# Tuning a minibinder against a DUF3168 protein

The target is a DUF3168 domain-containing protein from a Sphingomonadales bacterium, and the sequence here may be just one domain of it. The site consists mainly of two helical stretches and nearby loops.

Target sequence: MMDLQAAFRARLVANTTINSLTGGRVAWGGRPQGTALPAIVLTKAAPGQDWTHGGTDGLIRPWVQFDIWSATYPSGAAIAVAVQSEMQRLTDVTAGGWVFKAPGELVGDQWPGPEDLPGGGTAYRVIQDYRFWAQPA

Starting 90-residue binder: MSKEEMLLEPYYFALAAAARFDDLSEYSKDKEKFEKEREKIKEKIEEIKKLKEENKDDKIVREELEYLIKVLKNMVKLLNKKIKEIEEEQ

Binder helix 1 lies across target Thr16 and Thr17 and the stretch from Thr72 to Ala82. Binder helix 3 reaches target Thr72 and the region around Leu21. All structures and outcomes here are computed, with no experiment behind them. Every swap is in the binder, and each trial builds on the best design so far.

## Helix 1 and its neighbours on helix 3

Trial 1 swaps leucine 7 to phenylalanine and tyrosine 67 to histidine. Leu7 rests on target Thr72 and Pro74. Tyr67 lies against target Leu21 and Pro38, and hydrogen-bonds to Arg25 and the backbone of Leu21 and Gly23. The variant should bind far less tightly than the start. No reliable pose emerges, and either swap could be responsible.

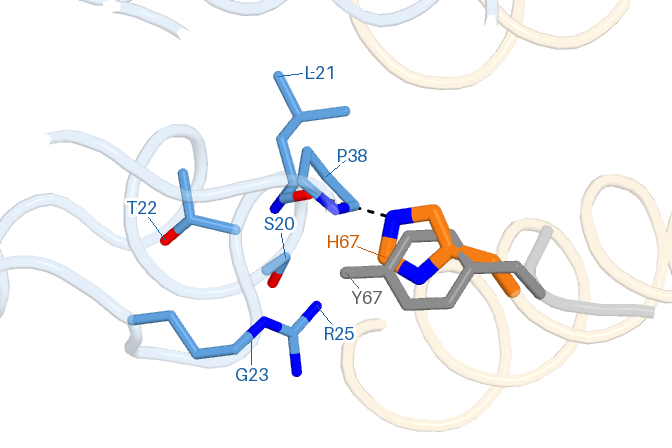
Tyrosine 67 to histidine near target Leu21, Arg25 and Pro38, with the old side chain gray, the new one orange and target residues blue. Here and below, any dashes link polar atoms that lie close in one sampled model; only those that persist from model to model count as bonds in the text.

Trial 2 changes leucine 7 to alanine and alanine 19 to glutamine. Leu7 covers target Thr72 and Pro74, while Ala19 grazes target Thr17. Benchmarked against the start, the variant ranks far lower for predicted binding. It cannot be placed confidently, so contacts offer no explanation.

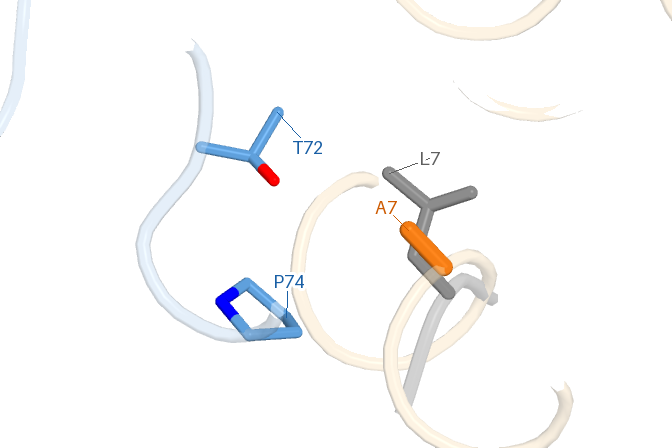
Leucine 7 to alanine, overlaid on the earlier pose, beside target Thr72 and Pro74.

Trial 3 swaps glutamate 4 to methionine and alanine 18 to valine. Glu4 leans on target Tyr73 and Pro74, and Ala18 on target Thr17. If these swaps were made, predicted binding would be badly compromised. The pose becomes uncertain. Branched valine may crowd the target, though its effect is not isolated.

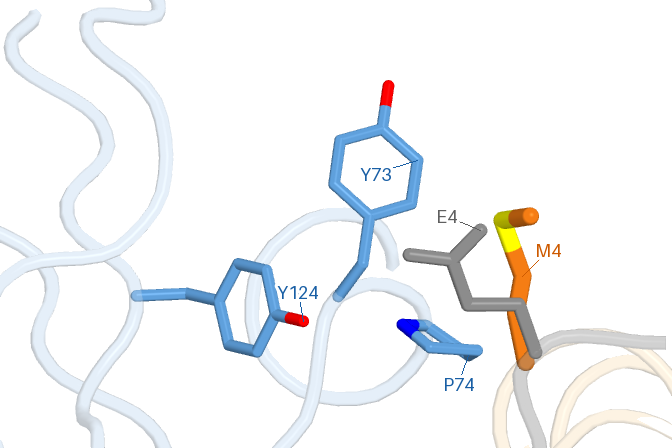
Glutamate 4 to methionine near target Tyr73, Pro74 and Tyr124.

Trial 4 pairs leucine 7 to phenylalanine with tyrosine 11 to arginine. Both old residues touch target Pro74, and Tyr11 also covers target Ser75 and Ala78. Engineered into the start, the pair greatly loosens modelled binding. No convincing complex forms, perhaps because charged arginine suits this uncharged patch poorly, or because phenylalanine is too bulky.

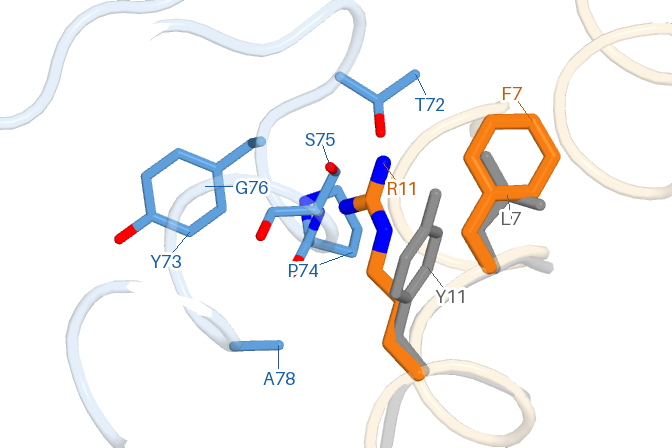
Tyrosine 11 to arginine and leucine 7 to phenylalanine, overlaid on the earlier pose, around target Pro74 and Ala78.

Trial 5 changes tyrosine 11 to leucine and isoleucine 60 to threonine. Tyr11 spans target Pro74, Ser75 and Ala78, while Ile60 skims target Thr72. With both swaps, the predicted hold is about unchanged. Leu11 reaches only target Pro74, and binder Glu4 and Leu7 lose contacts, but a new hydrogen bond from binder Glu64 to target Ser75 may compensate. The starting design stays.

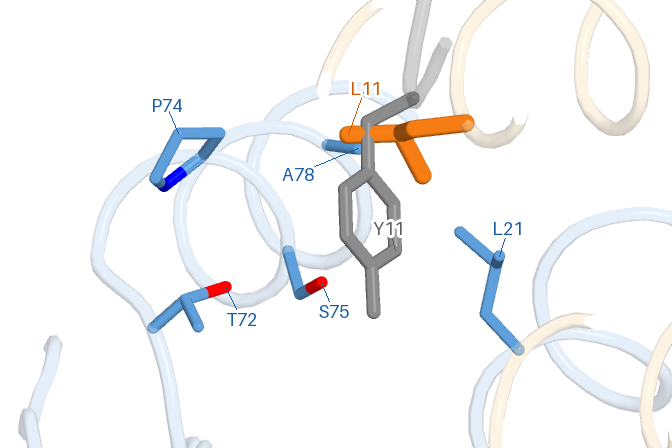
Tyrosine 11 to leucine near target Pro74, Ser75 and Ala78.

Trial 6 swaps alanine 19 to threonine, where the alanine just brushes target Thr17. This variant is expected to bind more tightly than the start. Thr19 makes the same marginal contact, so the contacts don't explain the gain. The swap is carried forward.

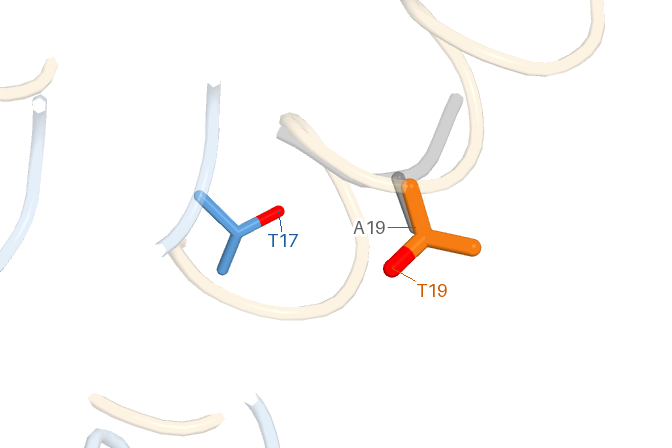
Alanine 19 to threonine beside target Thr17.

Trial 7 combines tyrosine 12 to methionine with tyrosine 67 to valine. Tyr12 touches target Ala78, and Tyr67 hydrogen-bonds to target Leu21, Gly23 and Arg25. Checked in silico, this looks like a wash. Met12 makes no lasting contact, Tyr67's bonds vanish, and binder Ala18 and Asp22 lose contacts. Nonpolar packing may offset this, as binder Val67, Tyr11 and Val71 settle against target Leu21. Neither swap is kept.

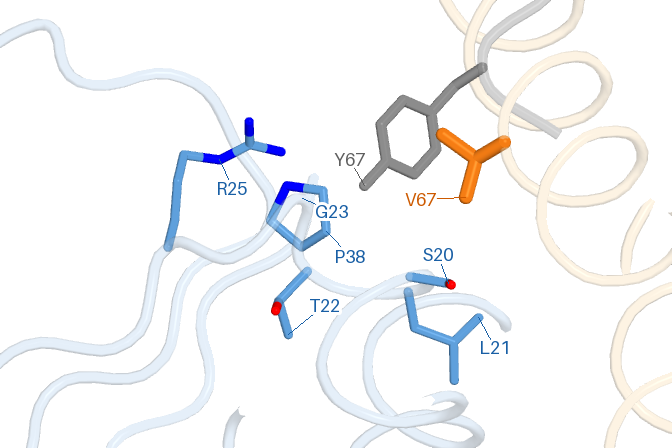
Tyrosine 67 to valine near target Leu21, Gly23 and Arg25.

## The patch around target Pro74

Trial 8 swaps leucine 8 to tryptophan and methionine 75 to isoleucine. Leu8 sits on target Pro74, and binder Met75 grazes target Ser20. Against the best design so far, the variant ranks higher for predicted binding. Trp8 spreads over target Tyr73, Pro74 and Ala77, binder Ile75 stays peripheral, and binder Thr19 gains a hydrogen bond to target Thr17. Broader coverage plausibly helps, though neither swap is isolated. Both are kept.

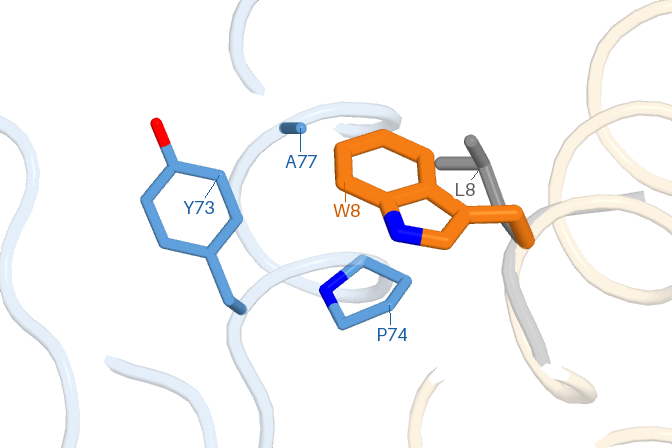
Leucine 8 to tryptophan near target Tyr73, Pro74 and Ala77.

Trial 9 changes tryptophan 8 to methionine, replacing the ring on target Tyr73, Pro74 and Ala77. If this swap were made, predicted binding would be essentially untouched. Met8 misses target Ala77 but retains the other contacts, suggesting that a flexible nonpolar chain reaching target Tyr73 suffices. Trp8 stays.

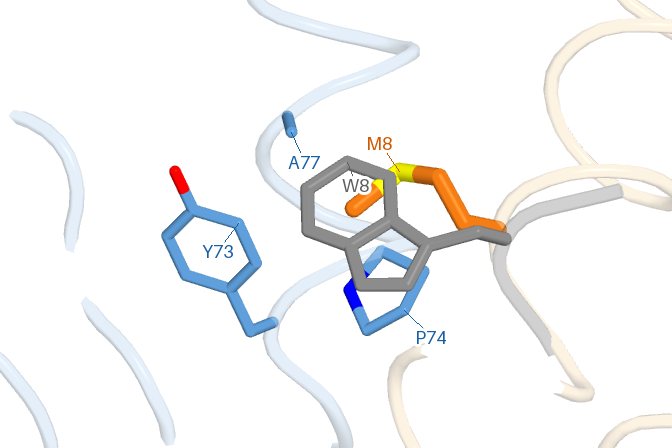
Tryptophan 8 to methionine beside target Tyr73, Pro74 and Ala77.

## The contact with target Thr16 and Thr17

Trial 10 pairs leucine 7 to methionine with alanine 18 to proline. Leu7 meets target Thr72 and Pro74, while Ala18 now nestles against target Thr16 and Thr17. Built into the best design so far, the pair sharply loosens computed binding. There is no trustworthy pose. Proline lacks a backbone amide hydrogen and may disrupt helix 1, although Met7 could contribute.

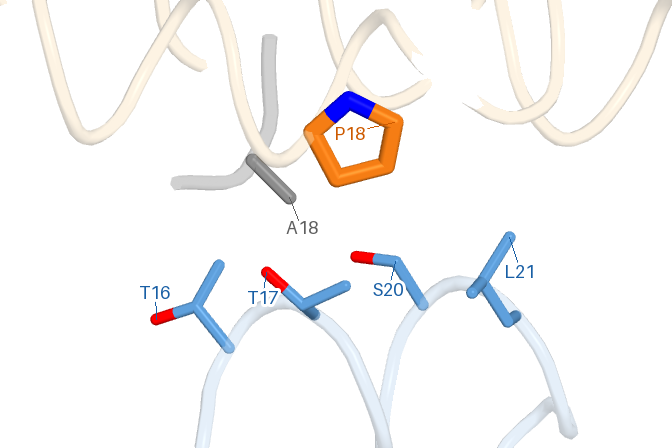
Alanine 18 to proline near target Thr16, Thr17 and Ser20.

Trial 11 swaps only alanine 18 to histidine, against the same target threonines. The binder's predicted hold loosens. His18 touches target Thr17 and hydrogen-bonds to Ser20, but binder Leu15 loses packing and binder Thr19 loses its hydrogen bond. The larger ring probably pushes its neighbours off the surface, costing more than its new bond earns.

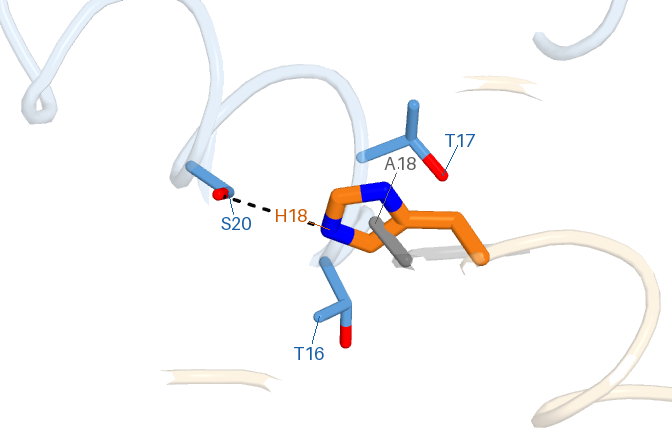
Alanine 18 to histidine beside target Thr16, Thr17 and Ser20.

Trial 12 changes alanine 18 to glutamate, again replacing the methyl group on target Thr16 and Thr17. The variant is expected to bind far less tightly than the best design so far. It finds no dependable pose, likely because this close contact cannot accommodate a long, charged side chain.

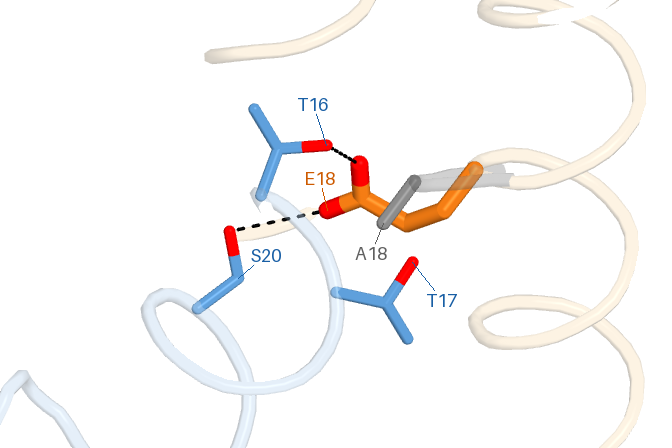
Alanine 18 to glutamate near target Thr16, Thr17 and Ser20.

## The surface between target Leu21 and Ala78

Trial 13 swaps tyrosine 11 to tryptophan and tyrosine 12 to phenylalanine. Tyr11 covers target Pro74, Ser75 and Ala78, while Tyr12 now only skims target Ala77 and Val81. In silico, this looks like an upgrade. Trp11 adds target Leu21 to the old contacts, and Phe12 settles onto target Ala77, Ala78 and Val81. A wider ring and a less polar one probably bury this hydrophobic surface better. Both are carried forward, and they share the credit.

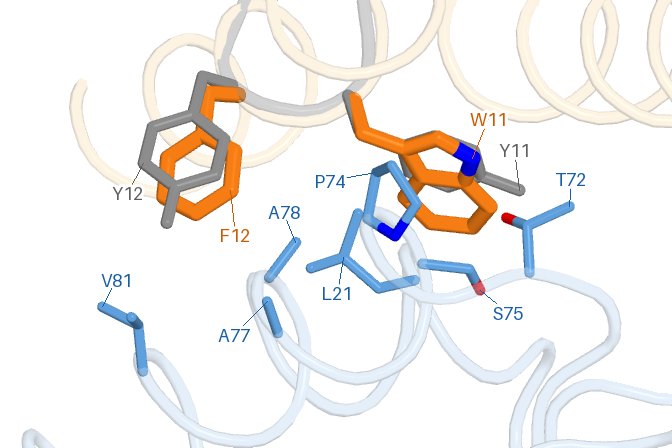
Tyrosine 11 to tryptophan and tyrosine 12 to phenylalanine near target Leu21, Pro74, Ala78 and Val81.

Trial 14 combines tryptophan 11 to phenylalanine with tyrosine 67 to asparagine. Both old rings touch target Leu21, and Tyr67 also bonds to the adjoining loop. Benchmarked against the best design so far, the variant ranks much lower for modelled binding. Phe11 keeps only target Pro74 and Ser75, and Asn67 hardly reaches target Leu37. Uncovering target Leu21 may be the problem, since the tolerated Val67 variant keeps it covered.

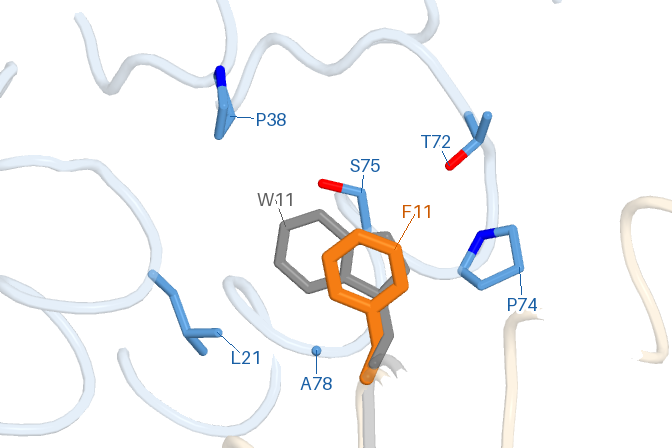
Tryptophan 11 to phenylalanine near target Leu21, Pro74 and Ala78.

## The polar rims and the middle of helix 1

Trial 15 changes alanine 18 to serine and phenylalanine 21 to tyrosine. Ala18 rests on target Thr17, and binder Phe21 brushes target Thr16. If both were made, predicted binding would stay about the same. Ser18 keeps its contact, presumably being small enough, while binder Tyr21 meets target Thr16 and binder Asp22 bonds to that threonine's backbone. Neither swap is kept.

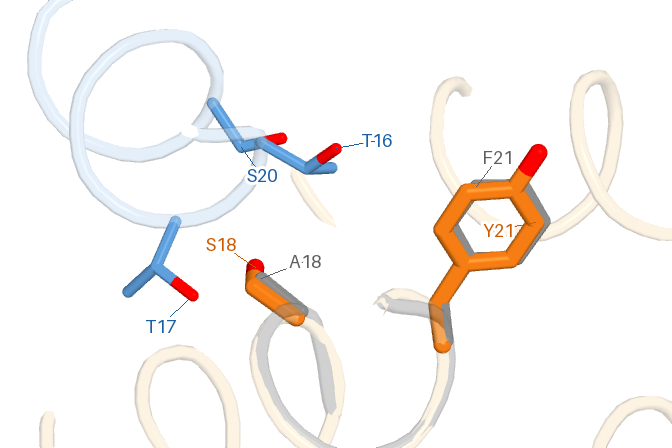
Alanine 18 to serine and phenylalanine 21 to tyrosine beside target Thr16 and Thr17.

Trial 16 swaps alanine 14 to tyrosine and leucine 78 to valine. The old residues lightly touch target Leu21 and Thr16, respectively. Engineered into the best design so far, the pair greatly weakens predicted binding. No reliable placement remains. Tyrosine may not fit, or valine may disturb the binder's own helix packing.

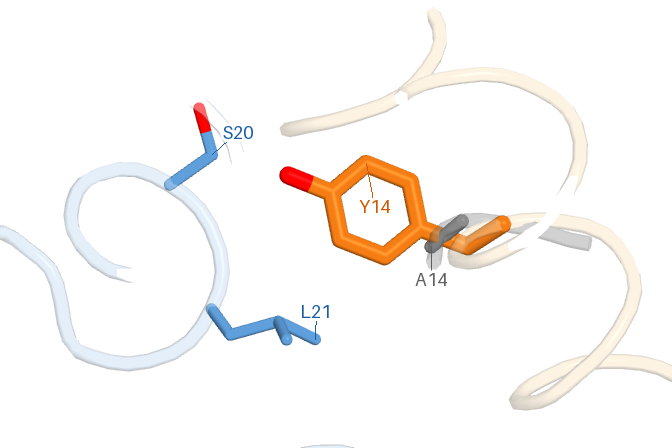
Alanine 14 to tyrosine near target Ser20 and Leu21.

Trial 17 pairs aspartate 22 to asparagine with glutamate 64 to alanine. The acids hydrogen-bond to target Thr16 and Thr72, respectively. With these swaps, the modelled hold loosens. Asn22 only grazes its partner, Ala64 has no stable contact, and binder Thr19 and Tyr67 also lose contacts. The missing hydrogen bonds are a likely cause.

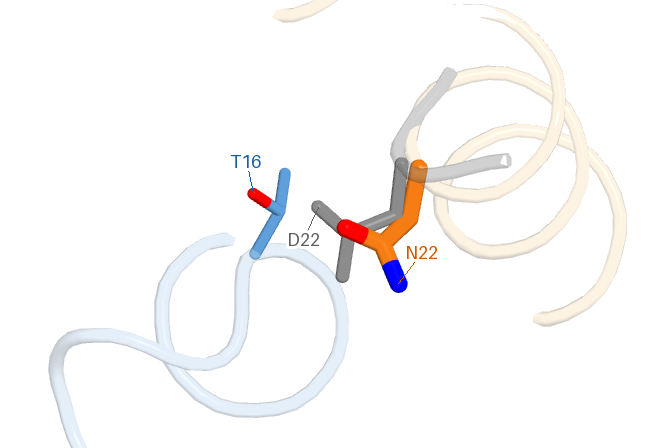
Aspartate 22 to asparagine beside target Thr16.

Trial 18 changes leucine 15 to tryptophan and glutamate 64 to serine. Leu15 fits against target Leu21, Val81 and Ala82, and Glu64 bonds to target Thr72. The variant is predicted to bind far less tightly. The binder shifts, leaving Trp15 skimming target Leu21 and Ala78, and Ser64 hydrogen-bonded to target Gln88. Excess bulk, a lost polar anchor or both may displace it.

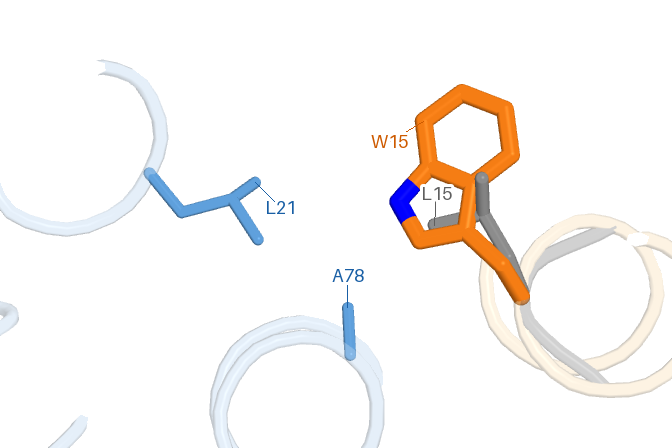
Leucine 15 to tryptophan near target Leu21 and Ala78, with the old binder overlaid on the new pose.

## The whole interface

The overall best design comes from trial 13, and its predicted binding is far better than the start's, with a confidently modelled interface. Its new residues are Trp8, Trp11, Phe12, Thr19 and Ile75.

Final sequence: MSKEEMLWEPWFFALAAATRFDDLSEYSKDKEKFEKEREKIKEKIEEIKKLKEENKDDKIVREELEYLIKVLKNIVKLLNKKIKEIEEEQ

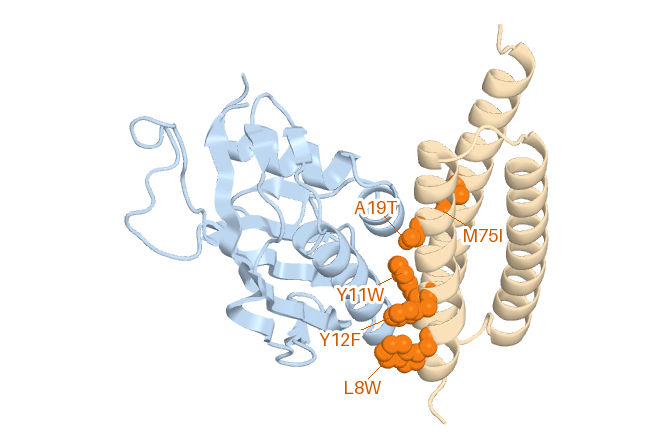
The final complex, with the target pale blue, the binder pale orange and side chains that differ from the start as orange spheres.

The predictions favor a broad hydrophobic face on binder helix 1, covering target Leu21 and the surface from Tyr73 to Ala82. In the binder, that means tryptophan or methionine at 8, tryptophan at 11 with phenylalanine at 12, and leucine at 15. Leucine is also the safest choice at 7, though it is never swapped alone.

Around that face, they favor binder Thr19, Asp22 and Glu64, which hydrogen-bond to target Thr17, Thr16 and Thr72, respectively. Binder position 67 seems to need a side chain that reaches target Leu21, and tyrosine adds bonds to the adjoining loop.

Finally, they favor alanine or serine at binder position 18, and argue against bulk or charge there. On the weaker evidence of paired swaps, they also discourage proline at 18, arginine at 11, large rings at 14 or 15, and removing the acids at 22 and 64 together.